Redesigning a helical minibinder against a lipocalin-like domain, one trial at a time

The target is a lipocalin-like domain-containing protein from Rhodonellum, possibly one domain of it: MGMMGLVSSCKDDVEKPKPTLKEEAMEKLTNTTWKLDRVTVDGVNQTAVYSDLTLSFTSTAYNSTNGGVVWPASGTWAFTNEQATVIKRNDGVDVTIQELTAQTLRLAMPWETNTLKPGRVESLAGQHVFTFVK
The binder is a 93-residue minibinder, which starts as: NEPITPEEREIEREELREILRNPPEWISRMMNALERKRRRAEETGSEEAIKEYEKHAEESAEILEQFMEDVEEVLRARRRERRREERRKQQQQ

A model of the two together, with the target as the first chain:
């Protein structure tokens, strides 16, 4: 590298390829634990129902705490599109990424499994929107 | 439409007691979280912990009110179905 003097450092570098949308989303989505900030169901605040909910992702799996039946403790997932705006959980649920930044994750999902067992009200049904922060 | 009968009222009271004896898991989880926040506020005395508890308590109360309204609607729906079934049985005699 003695030939790397001032003139040898002239810029001829090819620009690095831009990350794909999936690669960018994957980097932001993983390597952190997402903590619930708020959740609405059909626009009504239900944050207390999911108090202390956390969600984390690896490239193939997710883990949650305090997600009840709506967010199982663990499972697998994959992007369904090249835009990285919808993920599918292994249980078949599609989850829309409404926002994903270094600081905020917003997930929207319908929840239609609202079976009332005799004598029991099981779950909240409706359009869930979860907002998480780091 | 028809007024609730004394027999229907007793059925619905027993159904309500069972629901409240065995609440949905998410209600139990919410109430456990509320108790944890209450204890933290009491133990620390911090203004932030107290505000967090009070906010969670207010939200929980609103959610429980909505839950009870949903339970009442479930009981009304069951009453309507019982009445429909009774009419069908009478028509088949």
């Amino acid at each position: 590298m003695g030939m790397m003097g001032l003139v040898s450092s002239c810029k001829d570098d090819v620009e690095k390829p831009k990350p794909t949308l999936k690669e960018e989303a994957m980097e932001k989505l993983t390597n952190t634990t997402w903590k619930l900030d708020r959740v609405t169901v059909d626009g009504v605040n239900q944050t207390a129902v999911y108090s202390d909910l956390t969600l984390s992702f690896t490239s193939t799996a997710y883990n949650s705490t305090n997600g009840g039946v709506v967010w199982p403790a663990s499972g697998t997932w994959a992007f369904t599109n090249e835009q990285a705006t919808v993920i599918k959980r292994n249980d078949g649920v599609d989850v829309t990424i409404q926002e994903l930044t270094a600081q905020t994750l917003r997930l929207a999902m319908p929840w239609e499994t609202n079976t009332l067992k005799p004598g029991r009200v099981e779950s909240l049904a409706g359009q869930h929107v979860f907002t998480f922060v780091k | 439409n028809e007024p609730i009968t004394p027999e229907e009222r007793e059925i619905e009271r027993e159904e309500l007691r069972e629901i409240l004896r065995n609440p949905p898991e998410w209600i139990s989880r919410m109430m456990n979280a509320l108790e944890r926040k209450r204890r933290r506020a009491e133990e620390t005395g911090s203004e932030e912990a107290i505000k967090e508890y009070e906010k969670h308590a207010e939200e929980s109360a609103e959610i429980l009110e909505q839950f009870m309204e949903d339970v009442e609607e479930v009981l009304r729906a069951r009453r309507r179905e019982r009445r429909r079934e009774e009419r069908r049985k009478q028509q088949q005699q």

Nothing here was measured in a laboratory: the structures, and the outcomes drawn from them, all come from computer prediction.

The site on the target combines a short helical stretch, Thr47 to Tyr50, with several loops. Target Ala48, Val49, Leu116, Val121 and Leu124 offer nonpolar surface, target Asp52 carries a negative charge, and target Gly67 and Gly68 have no side chains beyond hydrogen. In the starting model, the binder meets this site mainly with its second and third helices. Binder Trp26 and Met30 pack around target Val49, binder Arg36 and Lys37 form salt bridges with target Asp52, and binder Ile63 and Val74 add nonpolar contacts from helix 3.

Each trial alters the best design so far, and a change is kept only if predicted binding improves.

Trial 1. Can a branched aliphatic side chain replace an aromatic ring in helix 3? The change is Phe67→Ile. In the starting model, binder Phe67 makes no steady contact with the target. Result: predicted binding is sharply reduced, and Phe67 stays. The model no longer places the binder on the target with confidence, so there are no new contacts to read. Phe67 may matter for the binder's own packing, but the contacts cannot show this.

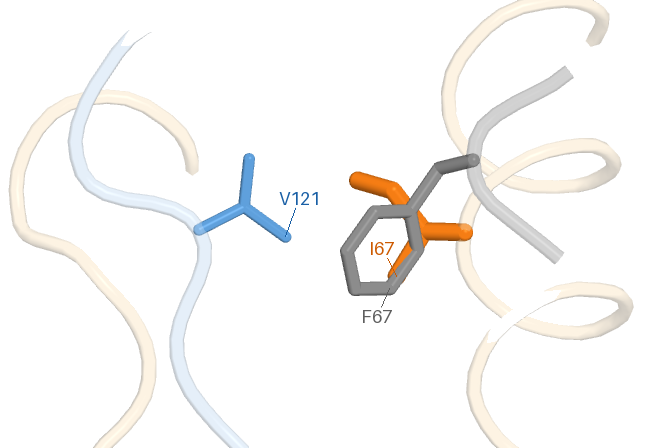
Phe67→Ile in close-up near target Val121, with the old side chain in gray, the new one in orange and the target's residue in blue. The close-ups each come from a single predicted structure, whose polar contacts are dashed; a bond that most other predictions lack is treated as absent in the text.

Trial 2. What does a positive charge do at position 26, in helix 2? The change is Trp26→Arg. Binder Trp26 packs on target Val49, Ser123 and Leu124. Result: predicted binding is sharply reduced, and Trp26 stays. The binder loses its confident placement. A likely reason is that a charged side chain is a poor match for the nonpolar surface of target Val49 and Leu124.

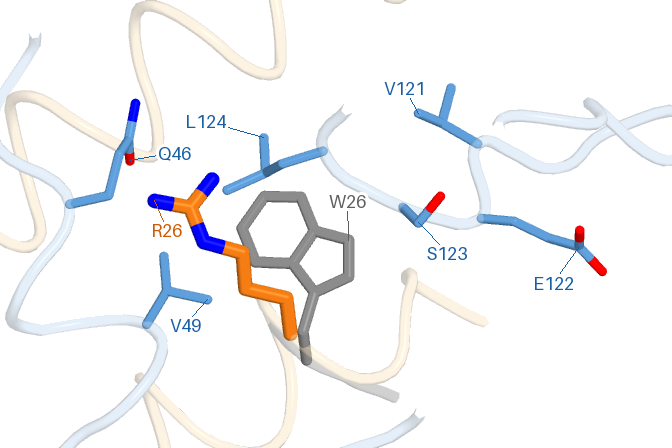
Trp26→Arg, with the variant laid onto the earlier design's pose, near target Val49, Ser123 and Leu124.

Trial 3. Would a smaller aromatic residue serve at the same position? The change is Trp26→Tyr, replacing the same packing on target Val49, Ser123 and Leu124. Result: once more, predicted binding is sharply reduced, and Trp26 remains. No trustworthy arrangement emerges from the model. Tyrosine keeps an aromatic ring, so aromaticity alone does not appear to be enough here; the contacts do not say what is missing.

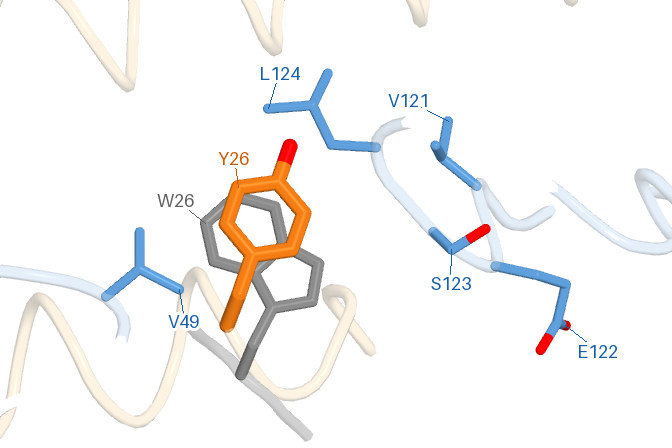
Trp26→Tyr beside target Val49, Glu122, Ser123 and Leu124.

Trial 4. Can an uncharged, flexible side chain take over from arginine in the middle of helix 2? The change is Arg29→Met. Binder Arg29 packs on target Asn66 and hydrogen-bonds to the backbone of target Val49 and Asn66. Result: predicted binding is improved, and Met29 is carried forward. Met29 now packs on target Tyr50 and Gly68. Elsewhere, binder Glu25 and Arg36 gain hydrogen bonds to the backbone of target Val69 and Ser51, while binder Glu59 loses its bond to target Asn45. Nonpolar methionine probably suits the ring of Tyr50 better than a charged group does.

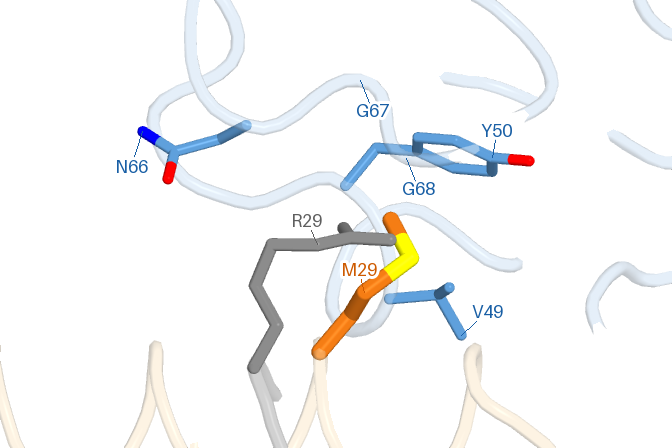
Arg29→Met among target Val49, Tyr50, Asn66, Gly67 and Gly68.

Trial 5. Does the loop before helix 2 accept a different nonpolar residue? The change is Pro24→Ile. Binder Pro24 makes only light contact with target Val121. Result: predicted binding is sharply reduced, and Pro24 stays. The confident pose disappears. So slight a contact does not explain so large an effect; proline's rigidity may help shape the loop, though this is only an inference.

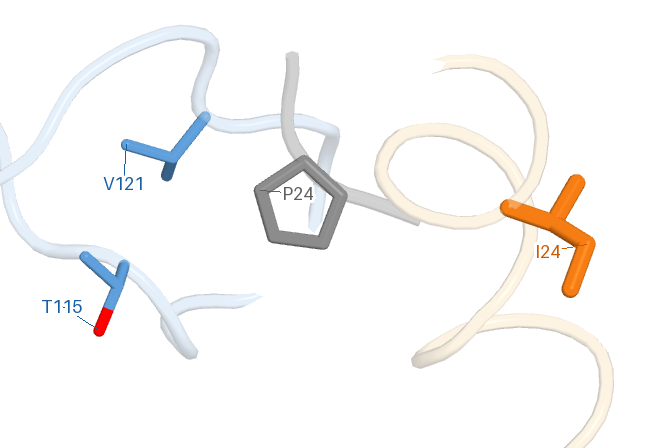
Pro24→Ile, with the variant laid onto the earlier design's pose, near target Thr115 and Val121.

Trial 6. What happens when a histidine in helix 3 gives way to a smaller, nonpolar residue? The change is His56→Val. Binder His56 packs on target Ala48 and hydrogen-bonds to its backbone. Result: predicted binding is improved, and Val56 joins the best design so far. Val56 itself only grazes target Ala48 and Ser51. Binder Met29 gains packing on target Val49, while binder Glu25 loses its hydrogen bond to the backbone of target Val69 and Lys37 loses its bond to target Ser51. The smaller side chain may let the surroundings settle differently, but the contacts do not settle the matter.

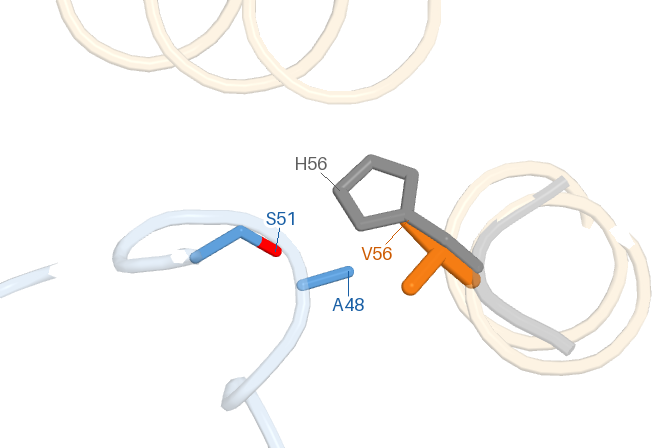
His56→Val facing target Ala48 and Ser51.

Trial 7. How does the design respond to three simultaneous changes, Pro6→Glu, Trp26→His and Glu86→Ala? Binder Pro6, in helix 1, and Glu86, in helix 3, make no steady target contact, while Trp26 packs on target Val49, Ser123 and Leu124. Result: predicted binding is improved, and all three changes are carried forward together. His26 keeps the packing on Val49 and Leu124. Binder Glu25 packs on target Gly68 and Val69 and regains its hydrogen bond to the Val69 backbone, while binder Met30 loses packing on target Ala48. Positions 6 and 86 still touch nothing steadily. Since no trial separates the three, none can be credited alone.

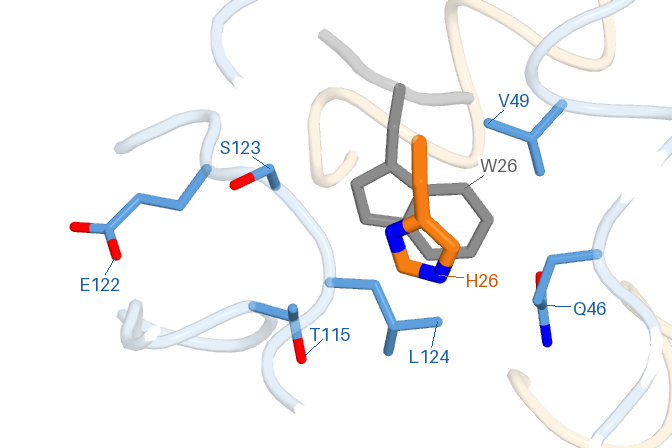
Trp26→His near target Val49, Glu122, Ser123 and Leu124.

Trial 8. Does position 63 in helix 3 need a nonpolar side chain? The change is Ile63→Ser. In the best design so far, binder Ile63 packs on target Gln46. Result: predicted binding is sharply reduced, and Ile63 stays. Ser63 makes only faint contact with Gln46, and binder Glu59 loses its hydrogen bond to the backbone of target Ala48. Serine is smaller and more polar, so it probably cannot replace the packing isoleucine supplied.

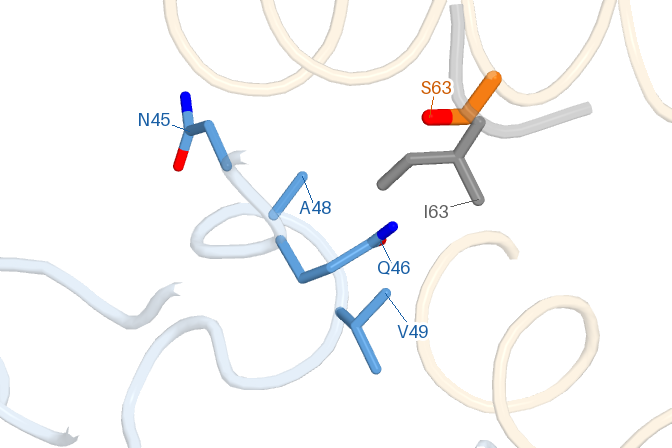
Ile63→Ser near target Asn45, Gln46, Ala48 and Val49.

Trial 9. Is there space for a large aromatic residue at position 59, in helix 3? The change is Glu59→Trp. Binder Glu59 hydrogen-bonds to the backbone of target Ala48. Result: predicted binding is sharply reduced, and Glu59 stays. The model cannot settle on a reliable placement. Tryptophan's bulk is a plausible cause.

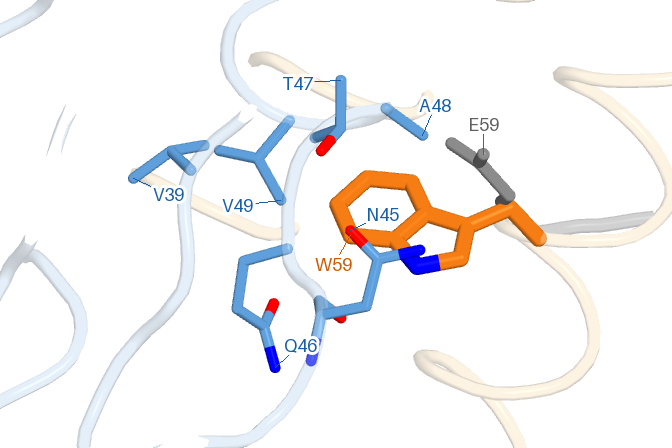
Glu59→Trp, with the variant laid onto the earlier design's pose, near target Asn45, Thr47, Ala48 and Val49.

Trial 10. Can a polar but uncharged residue do the work of arginine at position 36, in helix 2? The change is Arg36→Gln. Binder Arg36 forms a salt bridge with target Asp52 and hydrogen-bonds to the backbone of target Ser51. Result: predicted binding is sharply reduced, and Arg36 stays. The binder shifts on the target, and Gln36 ends without steady contact. Glutamine has no positive charge to pair with Asp52, which probably matters.

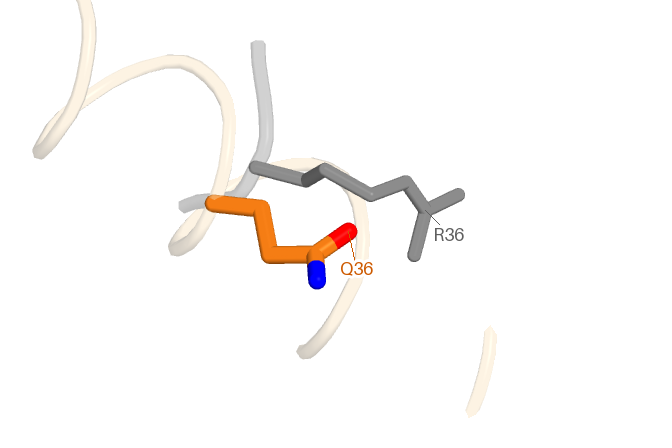
Arg36→Gln, with the old binder laid onto the new pose and no target residue close enough to be drawn.

Trial 11. Does the shape of the nonpolar residue at position 30 matter? The change is Met30→Leu, in helix 2. Binder Met30 packs on target Val49. Result: predicted binding is essentially unchanged, so Met30 stays. Leu30 packs on both target Ala48 and Val49, and binder Arg36 adds packing on target Asp52. Both residues are nonpolar and similar in size, which likely explains the even outcome.

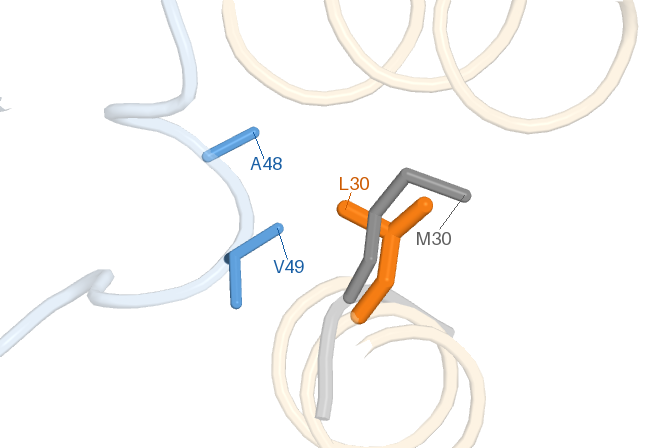
Met30→Leu against target Ala48 and Val49.

Trial 12. Can an acidic side chain be shortened at position 25, in helix 2? The change is Glu25→Asp. Binder Glu25 packs on target Gly68, Val69 and Glu122, its side chain hydrogen-bonds to the backbone of Val69, and its backbone bonds to that of Glu122. Result: there is little to separate the two, with predicted binding about unchanged, and Glu25 stays. Asp25 keeps both hydrogen bonds and packs on target Val69 and Ser123. The shared acidic group probably accounts for the similarity.

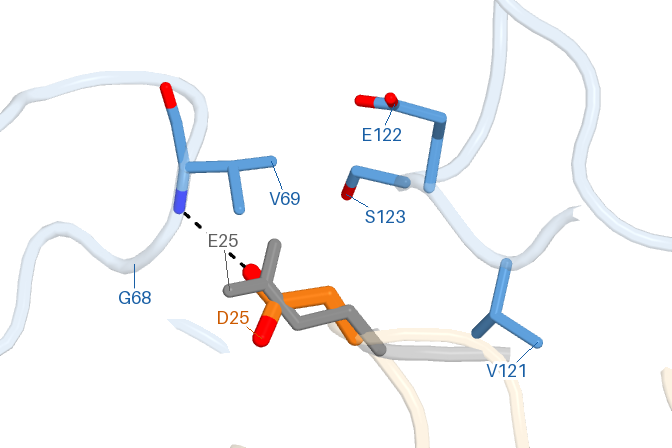
Glu25→Asp near target Gly68, Val69, Glu122 and Ser123.

Trial 13. Does position 56 prefer a nonpolar residue over a polar one? The change is Val56→Asn. Binder Val56 makes slight contact with target Ala48 and Ser51. Result: predicted binding is roughly unchanged, so Val56 stays. Asn56 touches the same two residues just as lightly. Binder Lys37 gains a hydrogen bond to target Ser51, while binder Glu59 loses its bond to the Ala48 backbone. With so little contact, polarity probably counts for little here.

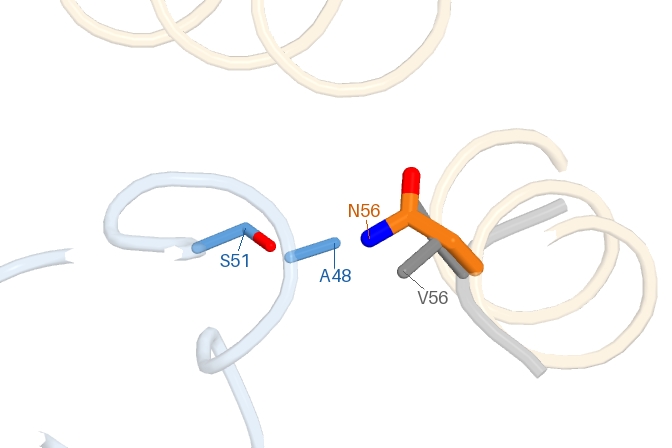
Val56→Asn facing target Ala48 and Ser51.

Trial 14. What does proline do at position 59? The change is Glu59→Pro, replacing the side chain that hydrogen-bonds to the backbone of target Ala48. Result: predicted binding is reduced, and Glu59 stays. Pro59 only brushes Ala48, and binder Arg36 loses its hydrogen bond to the backbone of target Ser51. New packing by binder Ile19, Pro24 and Met30 does not make up for it. Proline fits poorly inside a helix, a likely contributor.

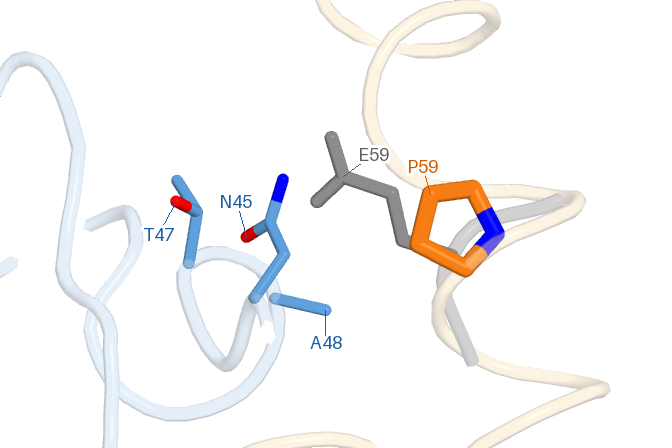
Glu59→Pro near target Asn45, Thr47 and Ala48.

Trial 15. Is the negative charge at position 59 necessary? The change is Glu59→Gln, again replacing the side chain bonded to the backbone of target Ala48. Result: predicted binding is more or less unchanged, and Glu59 stays. Gln59 keeps that hydrogen bond and also packs on Ala48. Glutamine is close to glutamate in size and can still hydrogen-bond, so the charge itself seems dispensable.

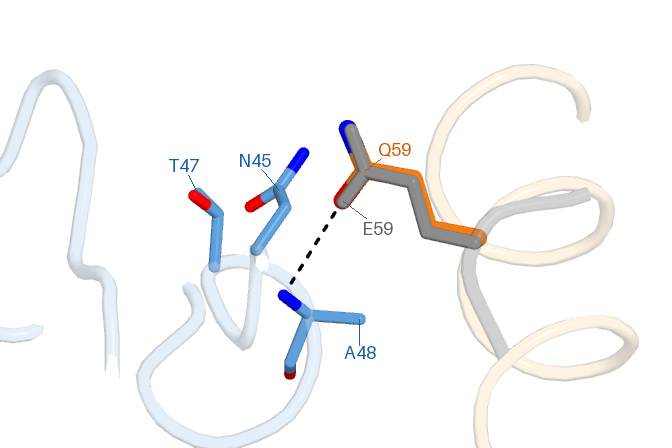
Glu59→Gln near target Asn45, Thr47 and Ala48.

Trial 16. Could a nonpolar residue work at position 36? The change is Arg36→Ile, replacing the salt bridge with target Asp52 and the hydrogen bond to the Ser51 backbone. Result: predicted binding is sharply reduced, and Arg36 stays. No dependable pose remains. Isoleucine can neither pair with the charge on Asp52 nor hydrogen-bond through its side chain, a probable reason.

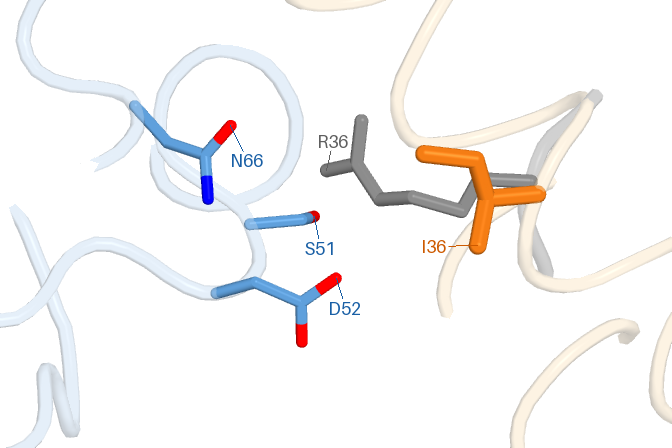
Arg36→Ile, with the variant laid onto the earlier design's pose, near target Ser51, Asp52 and Asn66.

Trial 17. Can an aliphatic residue replace histidine at position 26? The change is His26→Ile. Binder His26 packs on target Val49 and Leu124. Result: predicted binding is sharply reduced, and His26 stays. Ile26 still packs on both residues, and on target Glu122, but the binder shifts. Binder Glu25 loses its hydrogen bond to the Val69 backbone, and Glu59 loses its bond to the Ala48 backbone. Local packing therefore does not explain the result; the lost bonds elsewhere may contribute.

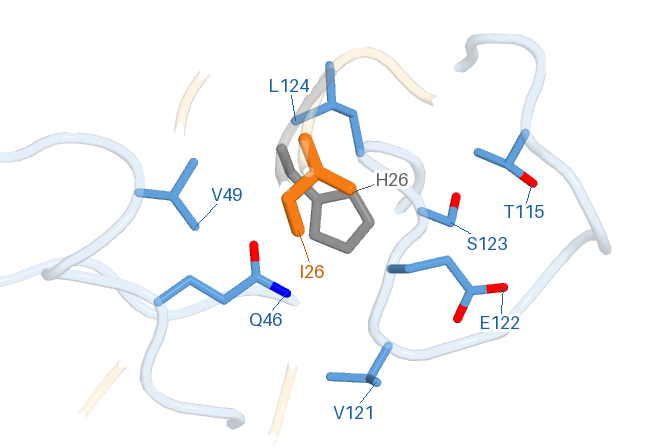
His26→Ile near target Val49, Glu122, Ser123 and Leu124.

The overall best is the design from trial 7, carrying Pro6→Glu, Trp26→His, Arg29→Met, His56→Val and Glu86→Ala. Its predicted binding is far better than the starting design's, and its interface is modelled with confidence: NEPITEEEREIEREELREILRNPPEHISMMMNALERKRRRAEETGSEEAIKEYEKVAEESAEILEQFMEDVEEVLRARRRERRREARRKQQQQ

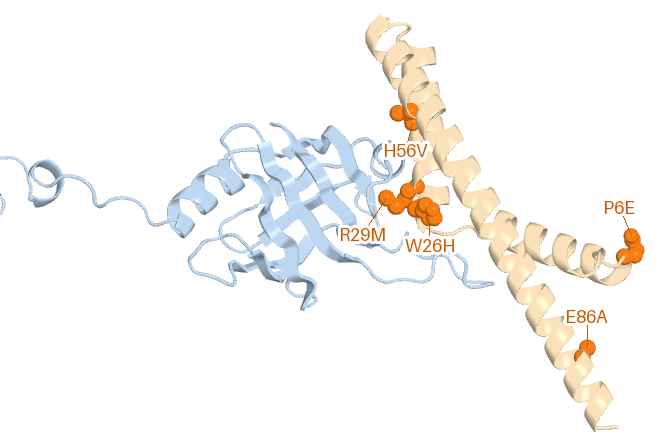
The whole final complex, with the target in pale blue, the binder in pale orange and the side chains that differ from the start as orange spheres.

What does this target want from a binder? The predictions favor a positive charge at binder position 36, facing target Asp52: neither a neutral polar residue nor a nonpolar one replaces arginine. They favor nonpolar side chains at position 29, beside target Tyr50 and Gly68, at position 30, against target Val49, where methionine and leucine do equally well, and at position 63, near target Gln46.

Position 25 works with either acidic residue, each bonding to the backbone of target Val69. Position 59 accepts glutamate or glutamine, while proline and tryptophan are best avoided. Its hydrogen bond to target Ala48 may help, but it is not strictly required, since trial 13 loses it at no predicted cost.

Position 26 is sensitive and harder to explain. Histidine is part of the best design, but it arrived with two other changes; arginine and tyrosine failed to hold a confident pose in the starting design, and isoleucine fared badly later despite good local packing. Position 56 tolerates valine or asparagine, so a small side chain seems sufficient there. Finally, the predictions favor leaving Pro24 and Phe67 alone: their target contacts looked slight or absent when they were tested, yet replacing either with isoleucine cost the model its confident pose.